Interviewer: How does a nanobody grip a surface crowded with carboxylates, which are costly to strip of water, and broken up by only a few greasy side chains? That is the problem at this site on the internal head protein.

The target sequence is: MKTYEEFITESVKAPKGAFKVRAFTGDAEDFGSLKRNGYSFFNGLGKEIVTHAKRREIAYVVPGKKVDPSDIEDDFDNFGVLTNGKY

The starting nanobody is: QVQLVESGGGLVQAGGSLRLSCAASGSTFSFPNNGWYRQAPGKQRELVATISKRGKINYADSVKGRFTISRDNAKNTVYLQMNSLKPEDTAVYYCRHILRYGDTAENYWGQGTQVTVSS

Designer: In general, covered charges need partners and greasy groups need a close fit. Every structure here is a prediction, and all statements about binding are inferred from those structures, not measured. Numbering runs sequentially along each chain, not by an antibody scheme. Substitutions are always in the binder, and each trial is compared with the incumbent, the best design so far.

Interviewer: What does S52T do, in CDR2?

Designer: Predicted affinity is essentially unchanged. Threonine adds a methyl group and keeps the hydroxyl, but neither this variant nor the start settles into a reliable pose. The start remains the incumbent.

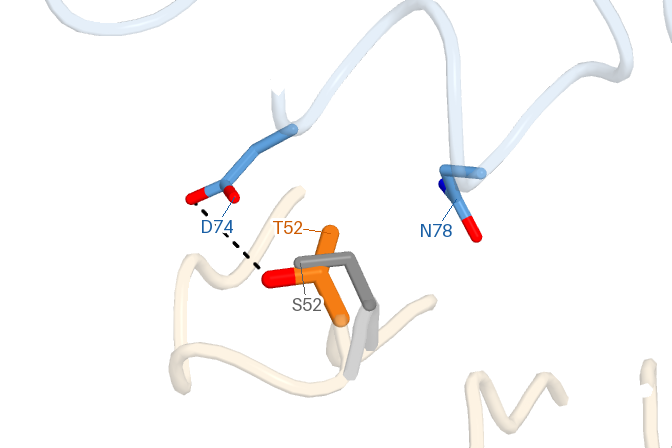
S52T near target Asp74 and Asn78, with the old side chain gray, the new one orange and target residues blue. Here and below, any dashes link polar atoms that lie close in one sampled model; the discussion ignores those that don't recur across predictions.

Interviewer: And Y101L with A105Y, in CDR3?

Designer: The pair performs about the same in silico and is not kept. The loop gives up an aromatic ring at one position and gains one at another, with no dependable placement on the target.

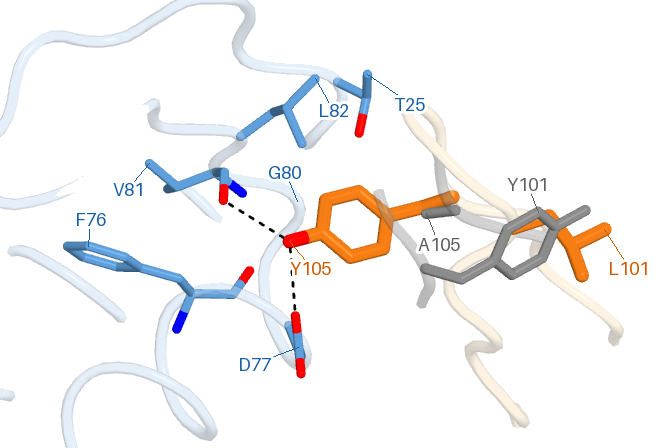
A105Y and Y101L, with the old binder laid onto the new pose, near target Asp77, Gly80, Val81 and Leu82.

Interviewer: What about T50V with S52K?

Designer: That variant is predicted to bind more weakly and is dropped. A lysine might seem suited to an acidic surface, but no trustworthy pose emerges, and I cannot separate its effect from the valine's.

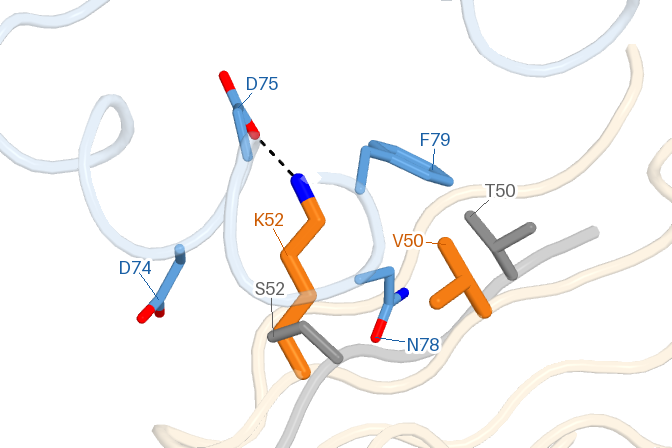
S52K and T50V near target Asp74, Asp75, Asn78 and Phe79.

Interviewer: How does I51F fare?

Designer: Expected affinity hardly moves, so the incumbent stays. This CDR2 position gets a larger hydrophobic side chain, and the docking remains uncertain.

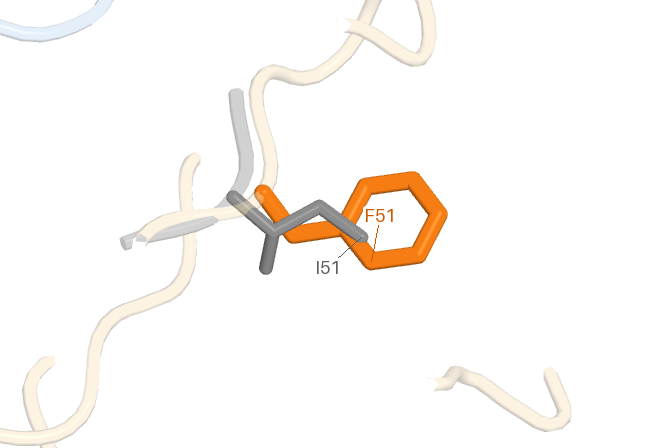
I51F, with no target residue close enough to be drawn.

Interviewer: And K56Y, further along that loop?

Designer: It underperforms in silico and is set aside. Losing a positive charge could hurt against an acidic target, though there are no reliable contacts to confirm that.

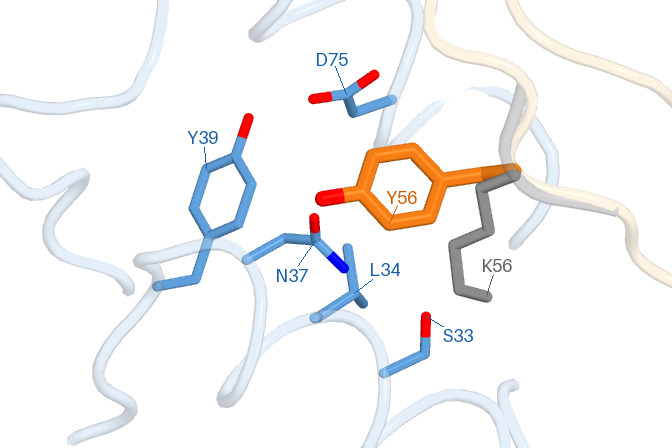
K56Y, with the old binder laid onto the new pose, near target Ser33, Asn37, Tyr39 and Asp75.

Interviewer: What happens with I51Q and K56E?

Designer: Together they are expected to reduce affinity, and neither is kept. Repulsion of the new glutamate is plausible, but glutamine also replaces a hydrophobic residue, and the pose is unresolved.

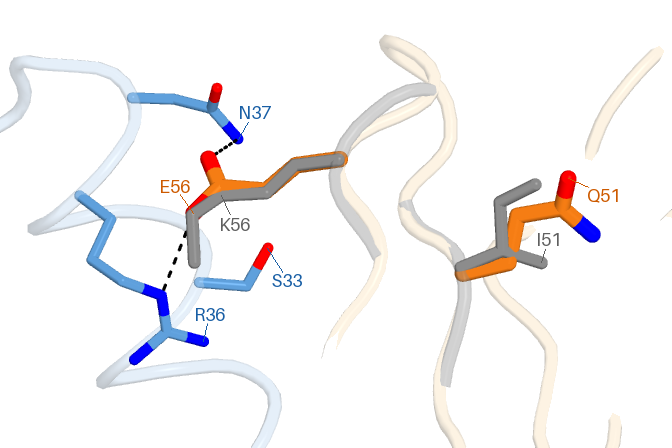
K56E and I51Q, with the old binder laid onto the new pose, near target Ser33, Arg36 and Asn37.

Interviewer: And K56N with D103L?

Designer: Weaker binding is predicted, so the start holds. CDR2 and CDR3 each lose a charge, and no credible pose shows which matters. Still, each variant so far lacking the binder's Lys56 falls behind.

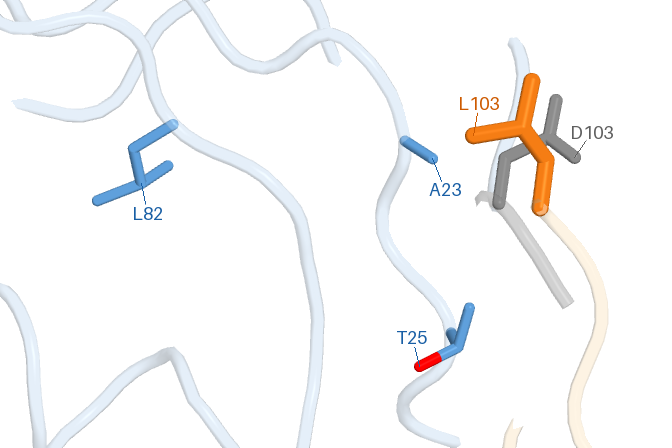
D103L near target Ala23, Thr25 and Leu82.

Interviewer: What does R96N do, at the base of CDR3?

Designer: It is expected to reduce affinity and is discarded. A short neutral amide replaces a long cation, which suggests that charge or reach matters here, although the placement is too uncertain to say.

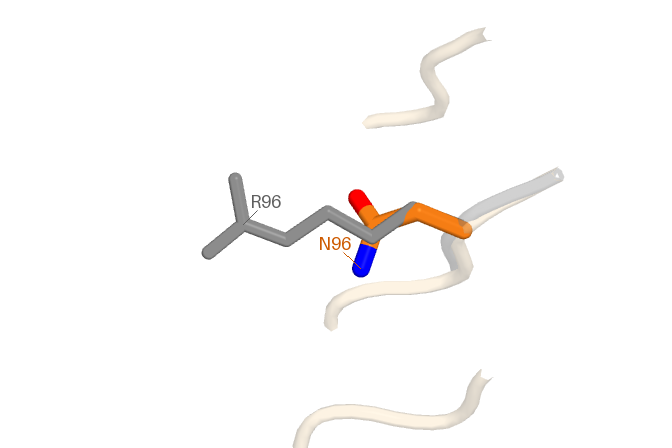
R96N, with the old binder laid onto the new pose and no target residue close enough to be drawn.

Interviewer: How about S52G with A105Y?

Designer: This pair is predicted to bind more tightly and becomes the incumbent. A credible pose now appears. The binder's Tyr105 lies against target Asp77, Gly80 and Leu82, and hydrogen bonds to Asp77 and the backbone of Val81. Tyrosine suits such a mixed patch, offering a ring for packing and a hydroxyl for polar partners.

The binder's Gly52 only grazes target Asp74 and Asn78, so it may simply give CDR2 room or flexibility. Tyr105 brought no gain alongside Y101L, and glycine is never tried alone, so the credit belongs to the pair.

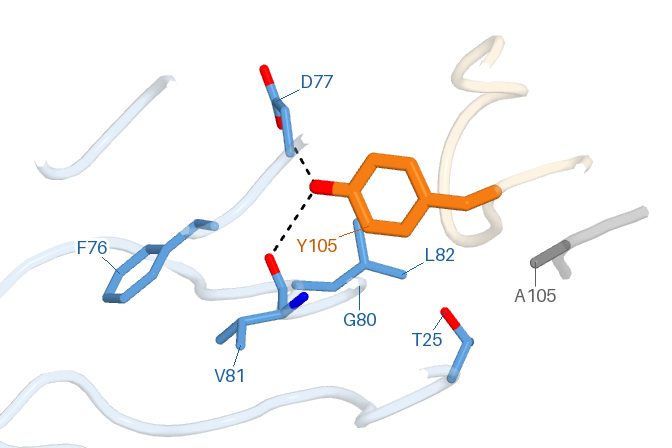
A105Y near target Asp77, Gly80, Val81 and Leu82.

Interviewer: What does K56Y do on this background?

Designer: It is expected to reduce affinity sharply and is rejected. In the incumbent, the binder's Lys56 forms salt bridges with target Asp71 and Asp75, rests against Asp71 and Asp74, and hydrogen bonds to Asp74 through its backbone. With tyrosine, the pose is no longer reliable. I infer that this acidic cluster needs a cation, which also fits the earlier tyrosine, glutamate and asparagine variants.

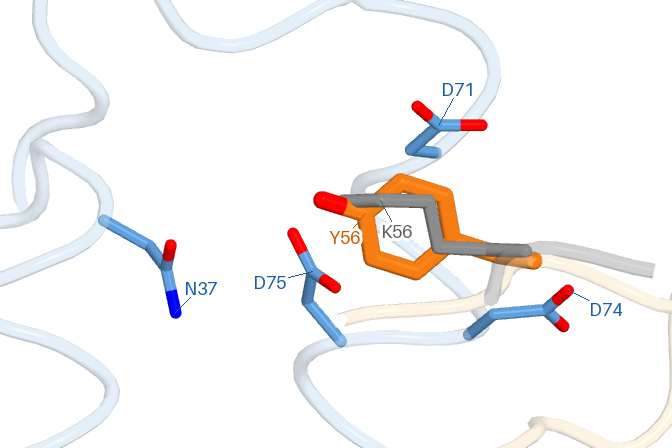
K56Y near target Asn37, Asp71, Asp74 and Asp75.

Interviewer: And T104S, in CDR3?

Designer: The variant is level with the incumbent in silico and does not replace it. Threonine and serine both just brush target Leu82, so the methyl group seems to contribute little.

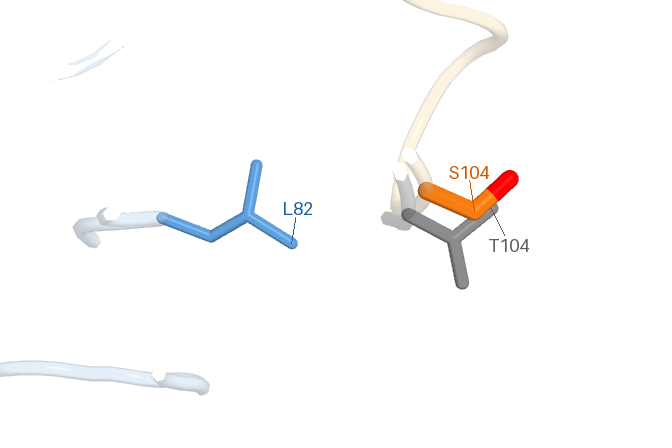
T104S near target Leu82.

Interviewer: What about G52S with Y105T?

Designer: Much weaker binding is predicted, and the incumbent stands. Serine returns where glycine sat lightly against the target, while threonine is probably too short to reproduce tyrosine's packing and hydrogen bonds. The pose becomes uncertain, and either substitution could be responsible.

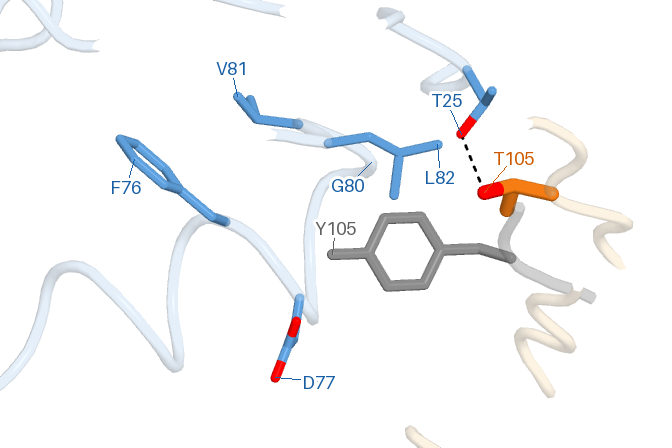
Y105T near target Asp77, Gly80, Val81 and Leu82.

Interviewer: And N33K, in CDR1, with Y105R?

Designer: That combination underperforms badly in silico and is dropped. The binder's Asn33 had been skimming target Asp74, Asp77 and Asn78, and Tyr105 bonded to Asp77, so cations look reasonable at both positions. Yet no convincing pose survives. Extra positive charge apparently cannot stand in for fit, though the two effects are not separated.

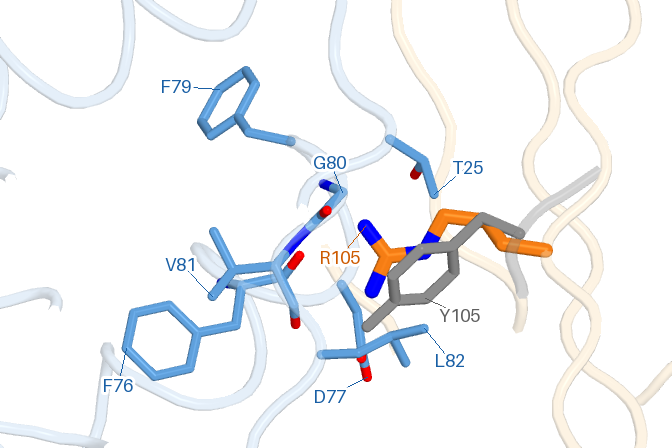
Y105R, with the variant laid onto the earlier design's pose, near target Asp77, Gly80, Val81 and Leu82.

Interviewer: How do F29V and N58L fare?

Designer: They are expected to enhance affinity, and both are carried forward. In CDR2, the binder's Asn58 made only glancing contact with target Asn37, Asp75 and Phe79, whereas Leu58 sits snugly against Asn37 and Phe79. A nonpolar side chain is a natural partner for that aromatic ring. Binder position 29, in CDR1, has no persistent target contact before or after. Leucine offers the visible explanation, but no variant isolates it.

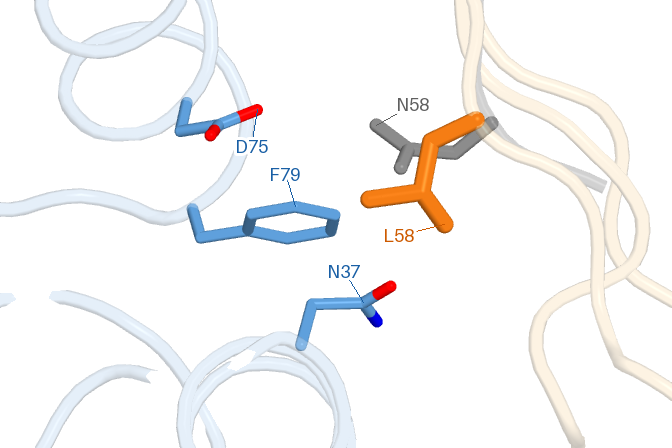
N58L near target Asn37, Asp75 and Phe79.

Interviewer: What happens with G52S and Y105P?

Designer: The design is predicted to bind far more weakly, and neither is kept. The binder's Ser52 actually gains packing and a hydrogen bond with target Asp74. However, the backbone hydrogen bonds from binder Lys53 and Gly55 to Asp74 disappear, as does the bond from binder Asn33 to target Asn78. Pro105 retains only the packing against target Leu82.

Serine may displace the loop's backbone from Asp74, or losing the tyrosine may shift the whole binder. Either way, a new hydrogen bond has to be weighed against what is lost around it.

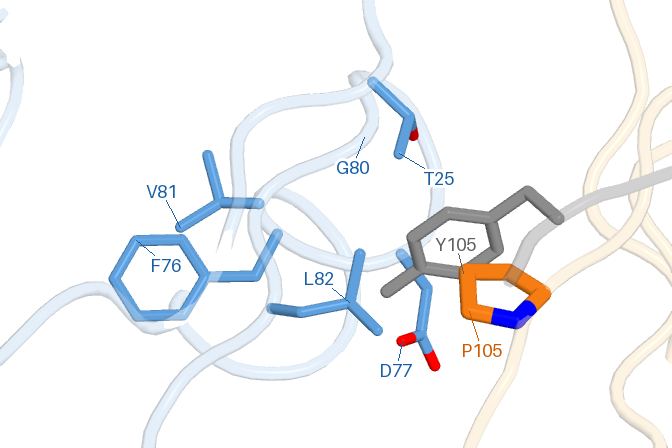
Y105P near target Asp77, Gly80, Val81 and Leu82.

Interviewer: And T50W with R96N?

Designer: A large loss of affinity is expected, so the incumbent is unchanged. The binder's Thr50 had nestled against target Phe79, and Arg96 formed a salt bridge with target Asp30. The variant has no dependable pose. Tryptophan may be too bulky, and asparagine cannot form that salt bridge. R96N alone was already unfavorable in the start, but tryptophan's share is unknown.

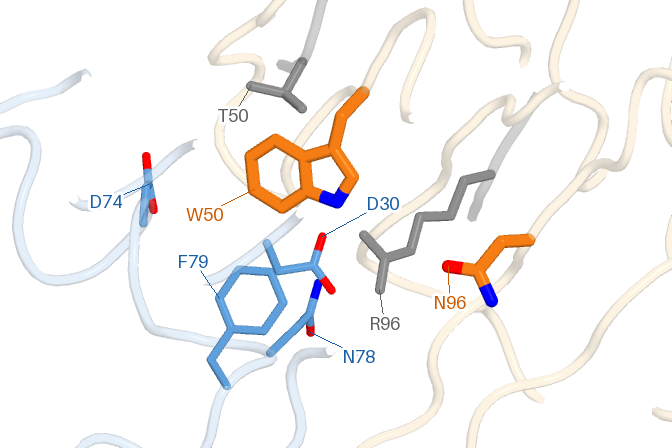
T50W and R96N near target Asp30, Asp74, Asn78 and Phe79.

Interviewer: What does G102P do, in CDR3?

Designer: It outperforms the incumbent in silico and takes its place. The binder's Gly102 had no lasting target contact, while Pro102 makes a backbone hydrogen bond to target Arg22, necessarily through its carbonyl. Nearby, binder Arg100 gains packing against target Leu82, and Tyr105 against target Val81. Proline restricts the backbone, so it may hold the loop in a shape that fits these strand residues.

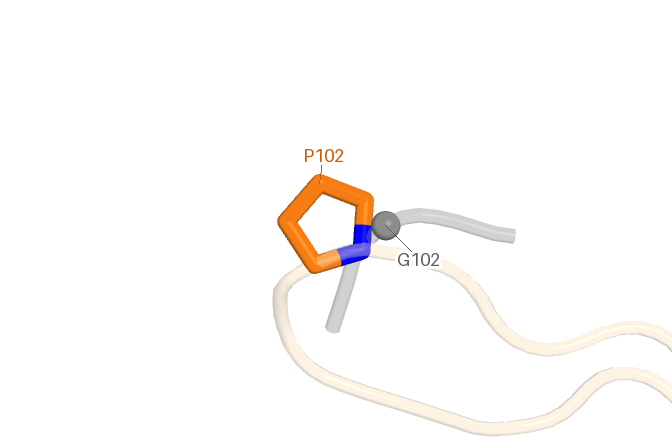
G102P, with no target residue close enough to be drawn.

Interviewer: Which design comes out best overall?

Designer: The one carrying F29V, S52G, N58L, G102P and A105Y. It is predicted to bind far more tightly than the start, though the modelled interface is only moderately certain.

Its sequence is: QVQLVESGGGLVQAGGSLRLSCAASGSTVSFPNNGWYRQAPGKQRELVATIGKRGKILYADSVKGRFTISRDNAKNTVYLQMNSLKPEDTAVYYCRHILRYPDTYENYWGQGTQVTVSS

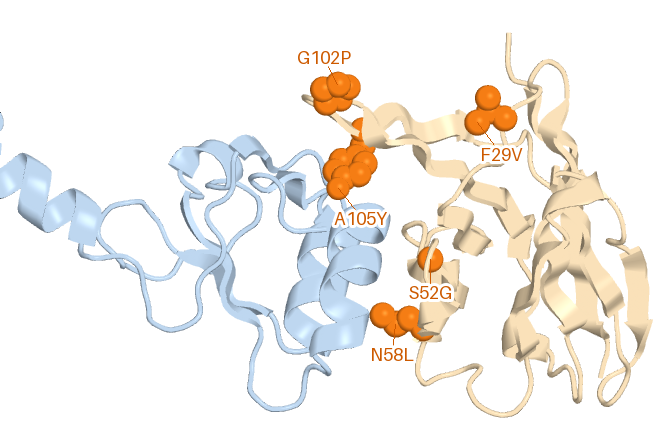
The whole final complex, with the target pale blue, the binder pale orange and side chains that differ from the start as orange spheres.

Interviewer: So what does this target want from a binder?

Designer: The predictions favor well-placed cations: binder Lys56 against target Asp71 and Asp75, Arg96 against Asp30, and, though never varied, Arg54 against Glu73. Target Asp74 takes hydrogen bonds from the backbone of binder residues 53 to 56, with glycine at 52 beside them.

Around target Phe79, they favor modest side chains that pack, namely binder Leu47, Thr50 and Leu58. The binder's framework Tyr37 and Leu47 rest on target Glu29, and its Asn33 and Ile98 meet target Asn78. In CDR3, they favor tyrosine at 105, spanning target Asp77 to Leu82, and proline at 102, with binder Asp103 pairing with target Arg22. Binder Arg100 also lies near Arg22, a possible repulsion that remains untested.

They argue against removing the charge at binder position 56 or 96. Combinations that replace Tyr105, restore Ser52 or put tryptophan at 50 also fare poorly in silico, as do those adding cations simply where the surface is acidic.